Nanobody substitutions at a helical site on a Brevibacillus protein

The site posed a problem of mixed chemistry: a binder had to cover nonpolar helical side chains while accommodating the charged and polar groups around them, which are costly to strip of water. The target was a helix-turn-helix conjugative transposon-like domain-containing protein from Brevibacillus, possibly just one domain of it.

Target sequence: MTLIELIKKAKQHDTDAMIKICEKFEPKIRKEIAKAPNHLKEDLRQEIAKNIIEAVYRYDMKSIPDLFEYINSNKKRLG

Starting nanobody (VHH) sequence: QVQLVESGGGLVQAGGSLRLSCTASGRISGIIFMAWFRQAPGKEREFLATVIWIGGRTYYMDSVKGRFTISRDKGKNTVYLQMDSLKPEDTAVYYCTAIVVSDRLTLYWGQGTQVTVSS

In silico complex, binder last:
């Protein structure tokens, strides 16, 4: 199932689709939080996960062509 | 290990109100969102409402807007569903679900609580 198909289902509140989207991002999430100080890693992980889920709900395939790039641009908030 | 436990179900007359609670317990580093679903006999499980844990943004199925309200208490790891103007058609098993942070992101479901609305 493609990322776009998963996003369509997750927008319709399919929670299995939502967790599968989060699983696709898991390796990149781990790479990014590995760069952070230990005492900030949990906060950063929560913020990235929140941004993924909010991006899925707000994702406009006509306006935001790459969900992953959108999510990556938001991780700078803990920088 | 995380458990979601629903409570507050029961028998209520049509037009009445009921408040469901769901508490997440166990080894939790954080909650990403919690949501409510229901399943009536012979029907598929259907979405009702979601709350994003940080910030509290909510999403509702159109058919329950104005009658059902989702809220959360961050200090208790608890989500609520306030159900007003109940109808016999709302009779179902109500489930909570959550995406929770531990060593990874994991989806959990509760065991469900029965709501029965009589005329």
């Amino acid at each position: 199932m493609t990322l776009i198909e998963l996003i369509k289902k997750a927008k319709q509140h399919d929670t299995d689709a939502m967790i599968k989207i989060c699983e696709k991002f898991e390796p990149k999430i781990r790479k990014e939080i590995a760069k952070a100080p230990n005492h900030l890693k949990e906060d950063l992980r929560q913020e990235i996960a929140k941004n993924i889920i909010e991006a899925v709900y707000r994702y406009d395939m006509k306006s935001i062509p790459d969900l992953f790039e959108y999510i990556n641009s938001n991780k700078k908030r803990l920088g | 290990q995380v458990q979601l436990v629903e409570s507050g179900g029961g028998l209520v007359q049509a037009g009445g109100s009921l408040r469901l609670s769901c508490t997440a317990s166990g080894r939790i580093s954080g909650i990403i969102f919690m949501a409510w679903f229901r399943q009536a006999p012979g029907k598929e499980r259907e979405f009702l409402a979601t709350v994003i844990w940080i910030g509290g943004r909510t999403y509702y199925m159109d058919s329950v807007k104005g009658r059902f309200t989702i809220s959360r208490d961050k200090g208790k790891n608890t989500v609520y569903l306030q159900m007003d103007s109940l109808k016999p058609e709302d009779t179902a098993v109500y489930y909570c679900t959550a995406i929770v942070v531990s060593d990874r992101l994991t989806l959990y479901w509760g065991q469900g609580t029965q709501v029965t609305v009589s005329s």

All structures and binding outcomes came from computed models of the complex, and none was measured. Residues are numbered sequentially along each chain, without an antibody numbering scheme. Each candidate was made from the reference, meaning the best design up to that point.

1. With isoleucine in place of Val100 and leucine in place of Val101, both in the binder's CDR3 loop, predicted binding was stronger than for the starting design. Position 100 had no steady target contact before or after, while Leu101 kept valine's contact with target Arg45. Binder Ser29 gained a hydrogen bond to target Glu42. Leucine may have covered arginine's nonpolar stem better, but neither substitution was tested alone. Both were carried forward.

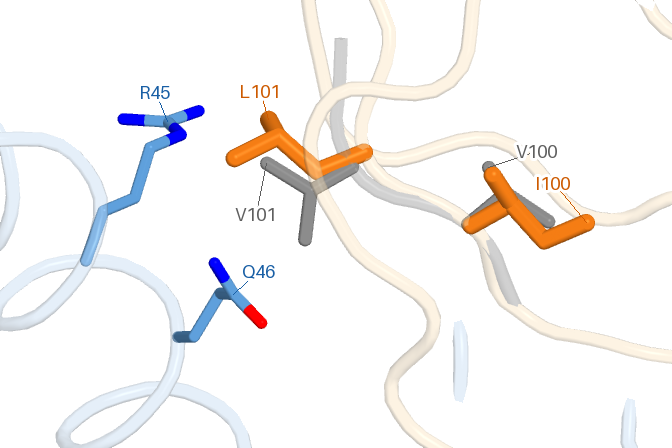
Leucine in place of Val101 and isoleucine in place of Val100 are shown with target Arg45 and Gln46, with old side chains gray, new ones orange and target residues blue. The close-ups each come from a single predicted structure, whose polar contacts are dashed; the description keeps to bonds found in a majority of the models.

2. With glutamine in place of Ile54 in CDR2 and aspartate in place of Ile99 in CDR3, modelled binding got far worse. Ile54 had rested against target Gln46 and Lys50, and Ile99 against target Met18 and Ile19. The candidate had no reliable binding pose. A charge beside two nonpolar side chains was a plausible cause, though the two substitutions could not be separated.

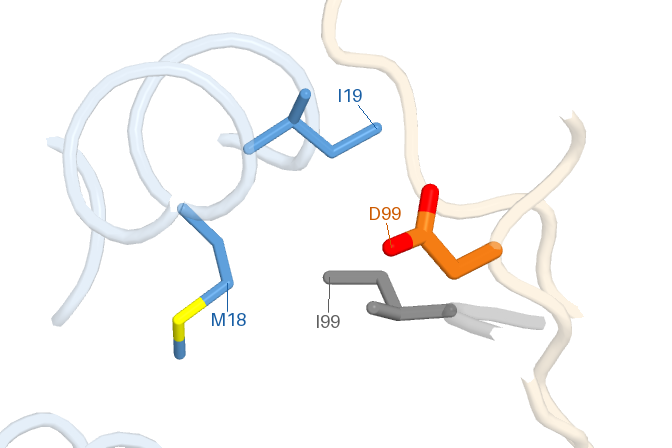
Aspartate in place of Ile99 is shown with target Met18 and Ile19.

3. Engineered into the reference, asparagine in place of Phe33 in CDR1 and glycine in place of Ile54 greatly loosened predicted binding. Phe33 had covered target Thr15 and Ile53, and Ile54 had met target Gln46 and Lys50. Both substitutions removed nonpolar surface, which may explain why the binder could no longer be placed with confidence.

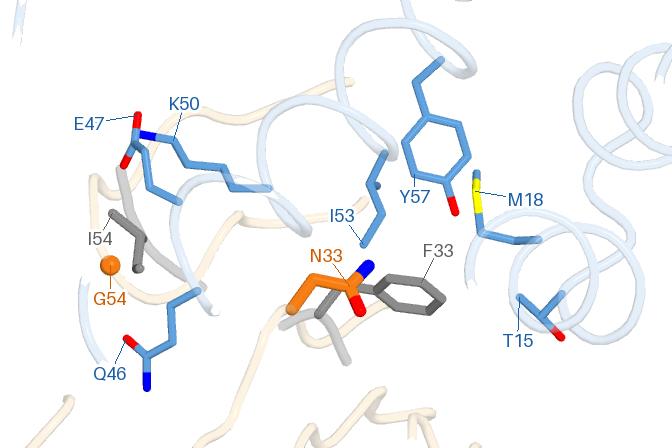
Asparagine in place of Phe33 and glycine in place of Ile54 are shown with target residues including Thr15, Gln46, Lys50 and Ile53.

4. With alanine in place of Phe33, phenylalanine in place of Tyr59 in CDR2 and aspartate in place of Leu101, the binder was expected to bind less tightly. Phe33 had contacted target Thr15 and Ile53, Tyr59 target Tyr57, and Leu101 target Arg45. No dependable pose emerged, so there was no evidence that the new aspartate paired with that arginine.

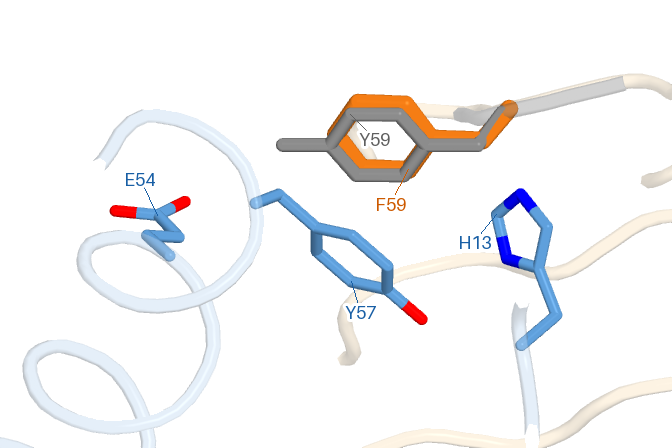
Phenylalanine in place of Tyr59, laid onto the earlier design's pose, is shown with target His13, Glu54 and Tyr57.

5. With methionine in place of Leu105 in CDR3, predicted binding was stronger than for the reference. Leucine had touched target Cys22 and Ala49. Methionine kept only the Cys22 contact, while binder Phe33 gained one with target Met18. The flexible, unbranched side chain may have let the surrounding interface settle more comfortably. This candidate became the reference.

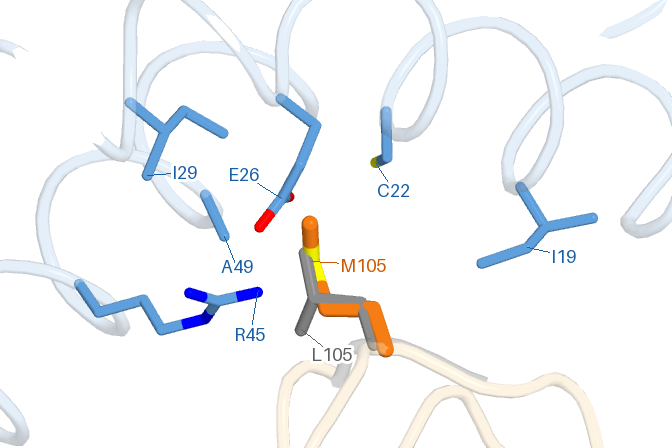
Methionine in place of Leu105 is shown with target residues including Ile19, Cys22 and Ala49.

6. When it came to serine in place of Ile54 and leucine in place of Met105, computed binding got far worse. Ile54 had lain against target Gln46 and Lys50, and Met105 against target Cys22, but the new pose was too uncertain to interpret. This sequence was candidate 1 with Ser54 added, which suggested that serine was poorly tolerated in that background.

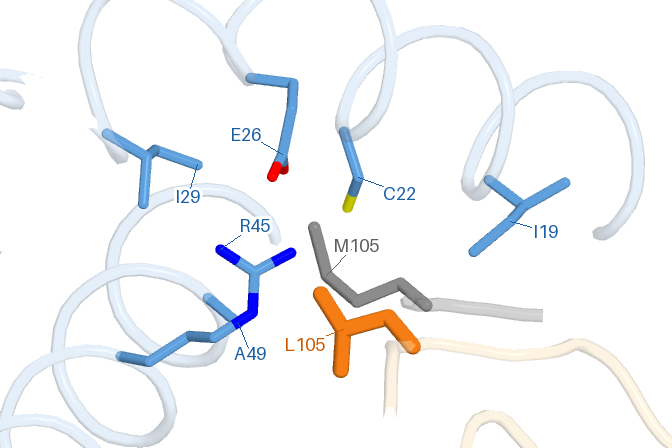
Leucine in place of Met105 is shown with target residues including Ile19, Cys22 and Ala49.

7. Introduced alone, alanine in place of Leu107 in CDR3 sharply loosened predicted binding. Leucine had spanned target Thr15, Asp16 and Ile19, whereas alanine reached only Ile19. Binder Phe37 also lost target Thr15, although binder Met105 gained target Ala49. In this background, the small methyl group apparently left the patch around Thr15 poorly covered.

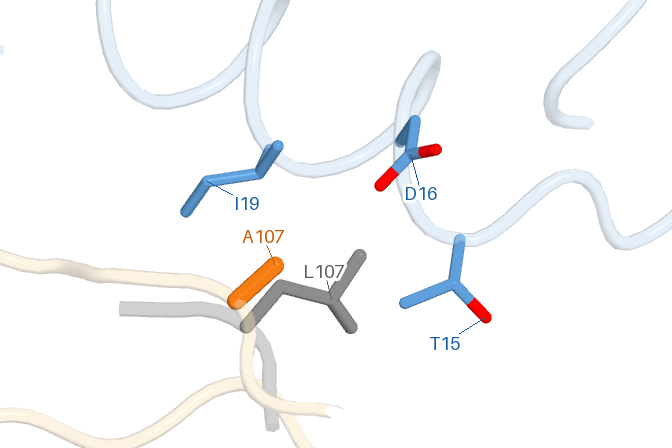
Alanine in place of Leu107 is shown with target Thr15, Asp16 and Ile19.

8. With leucine in place of Tyr59 and aspartate in place of Arg104 in CDR3, the binder was expected to bind far less tightly. Tyr59 had leaned on target His13 and Tyr57, while Arg104 had only grazed target Arg45. Either losing the aromatic ring or reversing the charge could have mattered, and there was no trustworthy pose to examine.

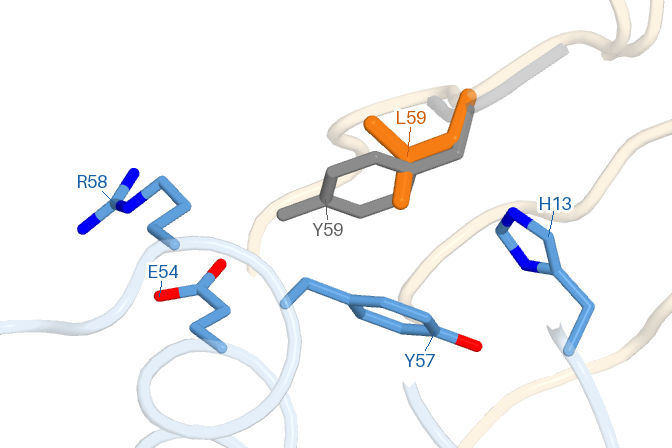
Leucine in place of Tyr59, laid onto the earlier design's pose, is shown with target His13, Glu54, Tyr57 and Arg58.

9. With leucine in place of Phe33, serine in place of Ile54 and alanine in place of Leu107, predicted binding was stronger than for the reference. Leu33 kept target Ile53 but released Thr15 and Met18, Ser54 only brushed target Glu47 and Lys50, and Ala107 retained just target Thr15. Binder Ile32 lost target Ile53. In the binder's framework, however, Phe37 moved from target Thr15 to His13 and Phe47 gained target Gln12, while Thr50 in CDR2 formed a hydrogen bond to target His13. Ser54 and Ala107 had each fared badly before, so the three smaller side chains may have acted together to seat the binder differently. All three were carried forward.

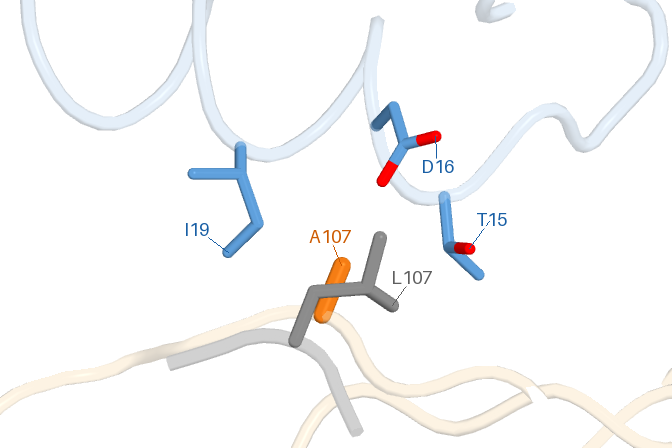
Alanine in place of Leu107 is shown with target Thr15, Asp16 and Ile19.

10. With glutamate in place of Ser54, histidine in place of Ala98 in CDR3 and glutamine in place of Leu101, modelled binding got worse. Glu54 lay against target Lys50, His98 lost alanine's faint contact with target Thr15, and Gln101 reached target Gln46 and Ala49 as well as Arg45. Binder Ile32 and Met105 also gained contacts. However, binder Phe47 released target Gln12 and binder Thr50 released target His13, which may have outweighed the gains.

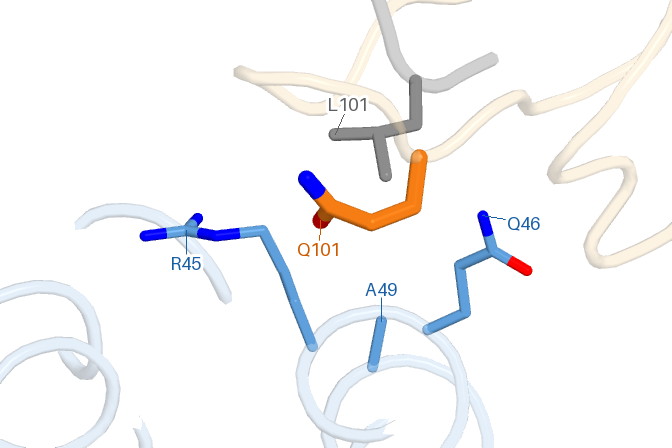
Glutamine in place of Leu101 is shown with target Arg45, Gln46 and Ala49.

11. Built into the reference, tyrosine in place of Ile32 in CDR1, tyrosine in place of Ile52 in CDR2 and tryptophan in place of Thr106 in CDR3 greatly loosened predicted binding. Position 32 traded target Gln46 for Ile53, and position 52 traded target Lys50 for hydrogen bonds to target His13 and Tyr57. Thr106 had scarcely reached target Ile19, whereas Trp106 covered target Cys22, Glu26, Ile29, Ala49, Ile52 and Ile53, hydrogen bonding to Glu26 and the Cys22 backbone. The pose shifted, and framework contacts with target Gln12 and His13 were lost. The added bulk seemed to win local contacts at the expense of overall fit.

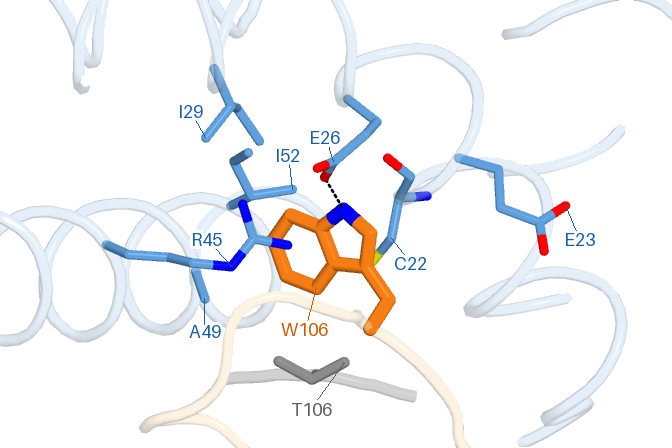
Tryptophan in place of Thr106 is shown with target residues including Cys22, Glu26 and Ile29, with the old binder laid onto the new pose.

12. With phenylalanine in place of Leu101, the binder was expected to bind less tightly. The ring kept target Arg45 and added Gln46 and Ala49, and binder Ser29 gained a backbone hydrogen bond to target Gln46. These gains did not explain the decline.

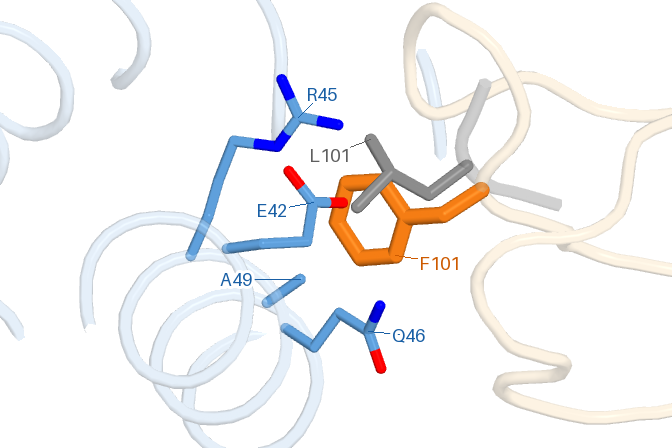
Phenylalanine in place of Leu101 is shown with target Glu42, Arg45, Gln46 and Ala49.

13. With leucine in place of Ile32, serine in place of Ala98 and tyrosine in place of Met105, predicted binding was about the same as for the reference. Position 32 moved from target Gln46 to Ala49, Lys50 and Ile53, and Ser98 made no lasting contact. Tyr105 kept methionine's contacts with target Ile19, Cys22 and Ala49, adding target Glu23 and a hydrogen bond to target Glu26. Such gains may have been offset as binder Phe47 lost target Gln12 and binder Thr50 lost target His13. The reference was retained.

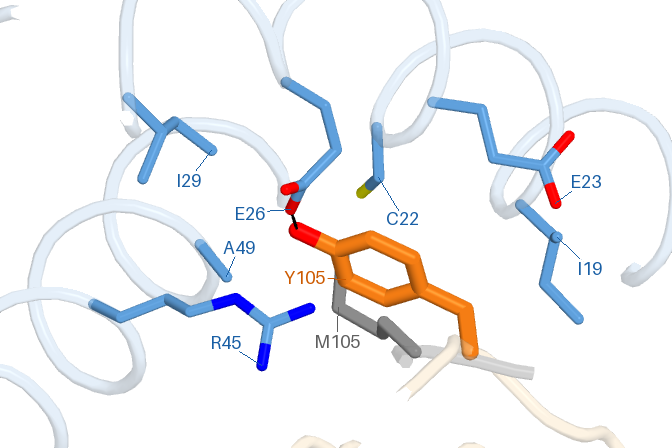
Tyrosine in place of Met105 is shown with target residues including Cys22, Glu23 and Glu26.

14. When it came to leucine in place of binder Ile52 and alanine in place of Leu101, computed binding got far worse. Position 52 moved from target Lys50 to Glu54, while Ala101 gave up target Arg45 and only skimmed Gln46. Binder Ser102 gained a backbone hydrogen bond to target Arg45, but contacts with target Gln12 and His13 were lost. Either substitution could have unsettled the fit.

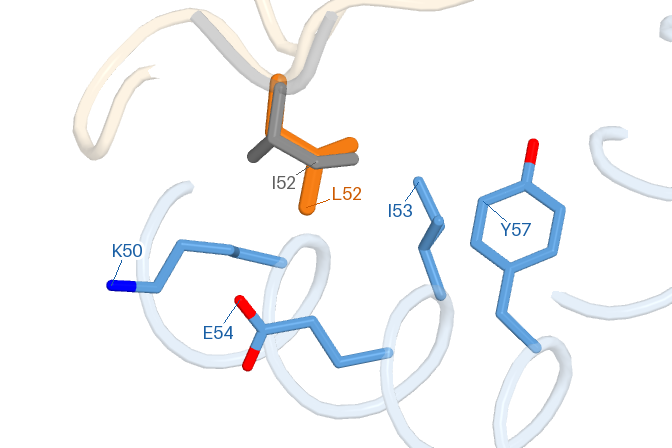
Leucine in place of binder Ile52 is shown with target Lys50, Ile53, Glu54 and Tyr57.

15. Engineered into CDR1, methionine in place of Gly30 greatly loosened predicted binding. Glycine had hardly met target Gln46, whereas methionine lay against both that residue and target Glu42. Binder Phe47 again lost target Gln12, and binder Thr50 lost target His13. The loop may have needed glycine's small size or backbone freedom.

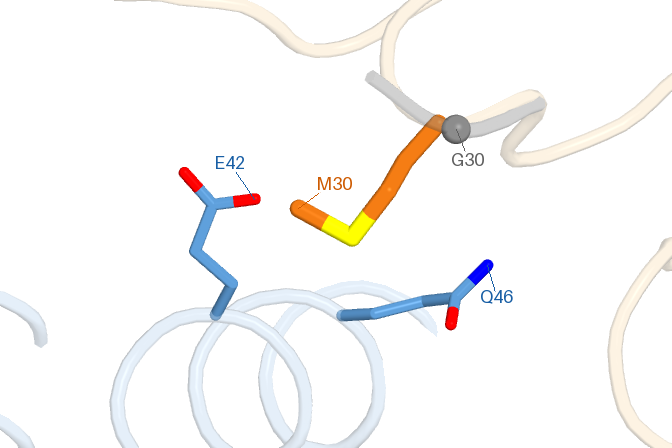
Methionine in place of Gly30 is shown with target Glu42 and Gln46.

16. With proline in place of Leu33, aspartate in place of Gly55 in CDR2 and leucine in place of Met105, the binder was expected to bind far less tightly. Pro33 kept target Ile53. Where glycine had made no steady contact, Asp55 formed a salt bridge with target Lys50 but also approached the like charge of target Glu54. Leu105 held target Cys22 while losing Ile19 and Ala49, and contacts with target Gln12 and His13 were again lost. Repulsion, a constrained backbone and reduced packing were all possible causes.

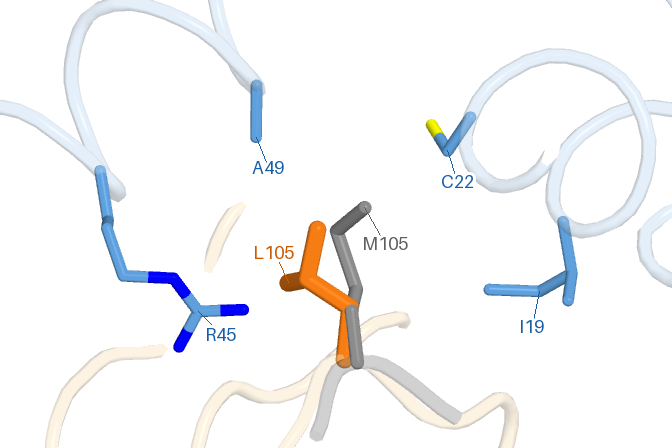
Leucine in place of Met105 is shown with target Ile19, Cys22, Arg45 and Ala49.

Candidate 9 was the best design overall, with predicted binding far better than at the start and an interface modelled with moderate confidence. It differed from the starting nanobody in carrying Leu33, Ser54, Ile100, Leu101, Met105 and Ala107.

Final sequence: QVQLVESGGGLVQAGGSLRLSCTASGRISGIILMAWFRQAPGKEREFLATVIWSGGRTYYMDSVKGRFTISRDKGKNTVYLQMDSLKPEDTAVYYCTAIILSDRMTAYWGQGTQVTVSS

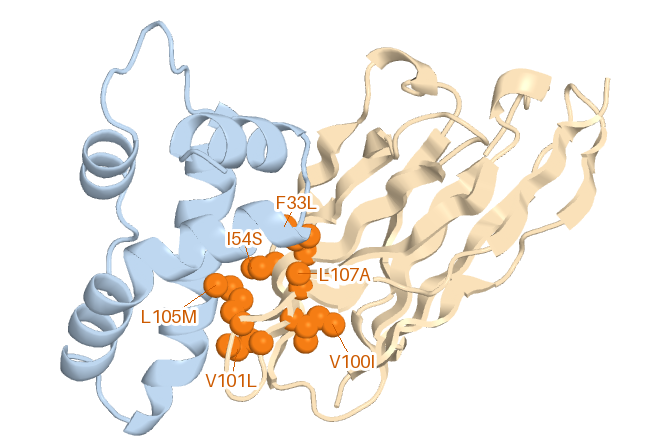
The whole final complex is shown with the target pale blue, the binder pale orange and the side chains that differ from the start as orange spheres.

The predictions favored medium-sized nonpolar side chains over the target's helices. Binder Ile99 covered target Thr15, Met18 and Ile19, binder Leu101 lay against target Arg45, and binder Met105 met target Ile19, Cys22 and Ala49. Single substitutions supported methionine over leucine at 105 and leucine over phenylalanine at 101. Binder Ile32, Leu33 and Ile52 rested on target Gln46, Ile53 and Lys50, respectively.

Around target His13, the favored design offered the aromatic rings of binder Phe37, Phe47 and Tyr59 and a hydrogen bond from binder Thr50. Binder Thr97 and Trp109 added hydrogen bonds to target Thr15 and Asp16, respectively. Of these binder positions, only 59 was ever varied, so their importance was largely inferred from contacts.

The predictions disfavored methionine at binder position 30 and, on the weaker evidence of combined substitutions, new acidic side chains and several large aromatics added at once. Small residues at 54 and 107 were favored only together and alongside Leu33. Extra contacts elsewhere never improved predicted binding when they came at the cost of those with target Gln12 and His13.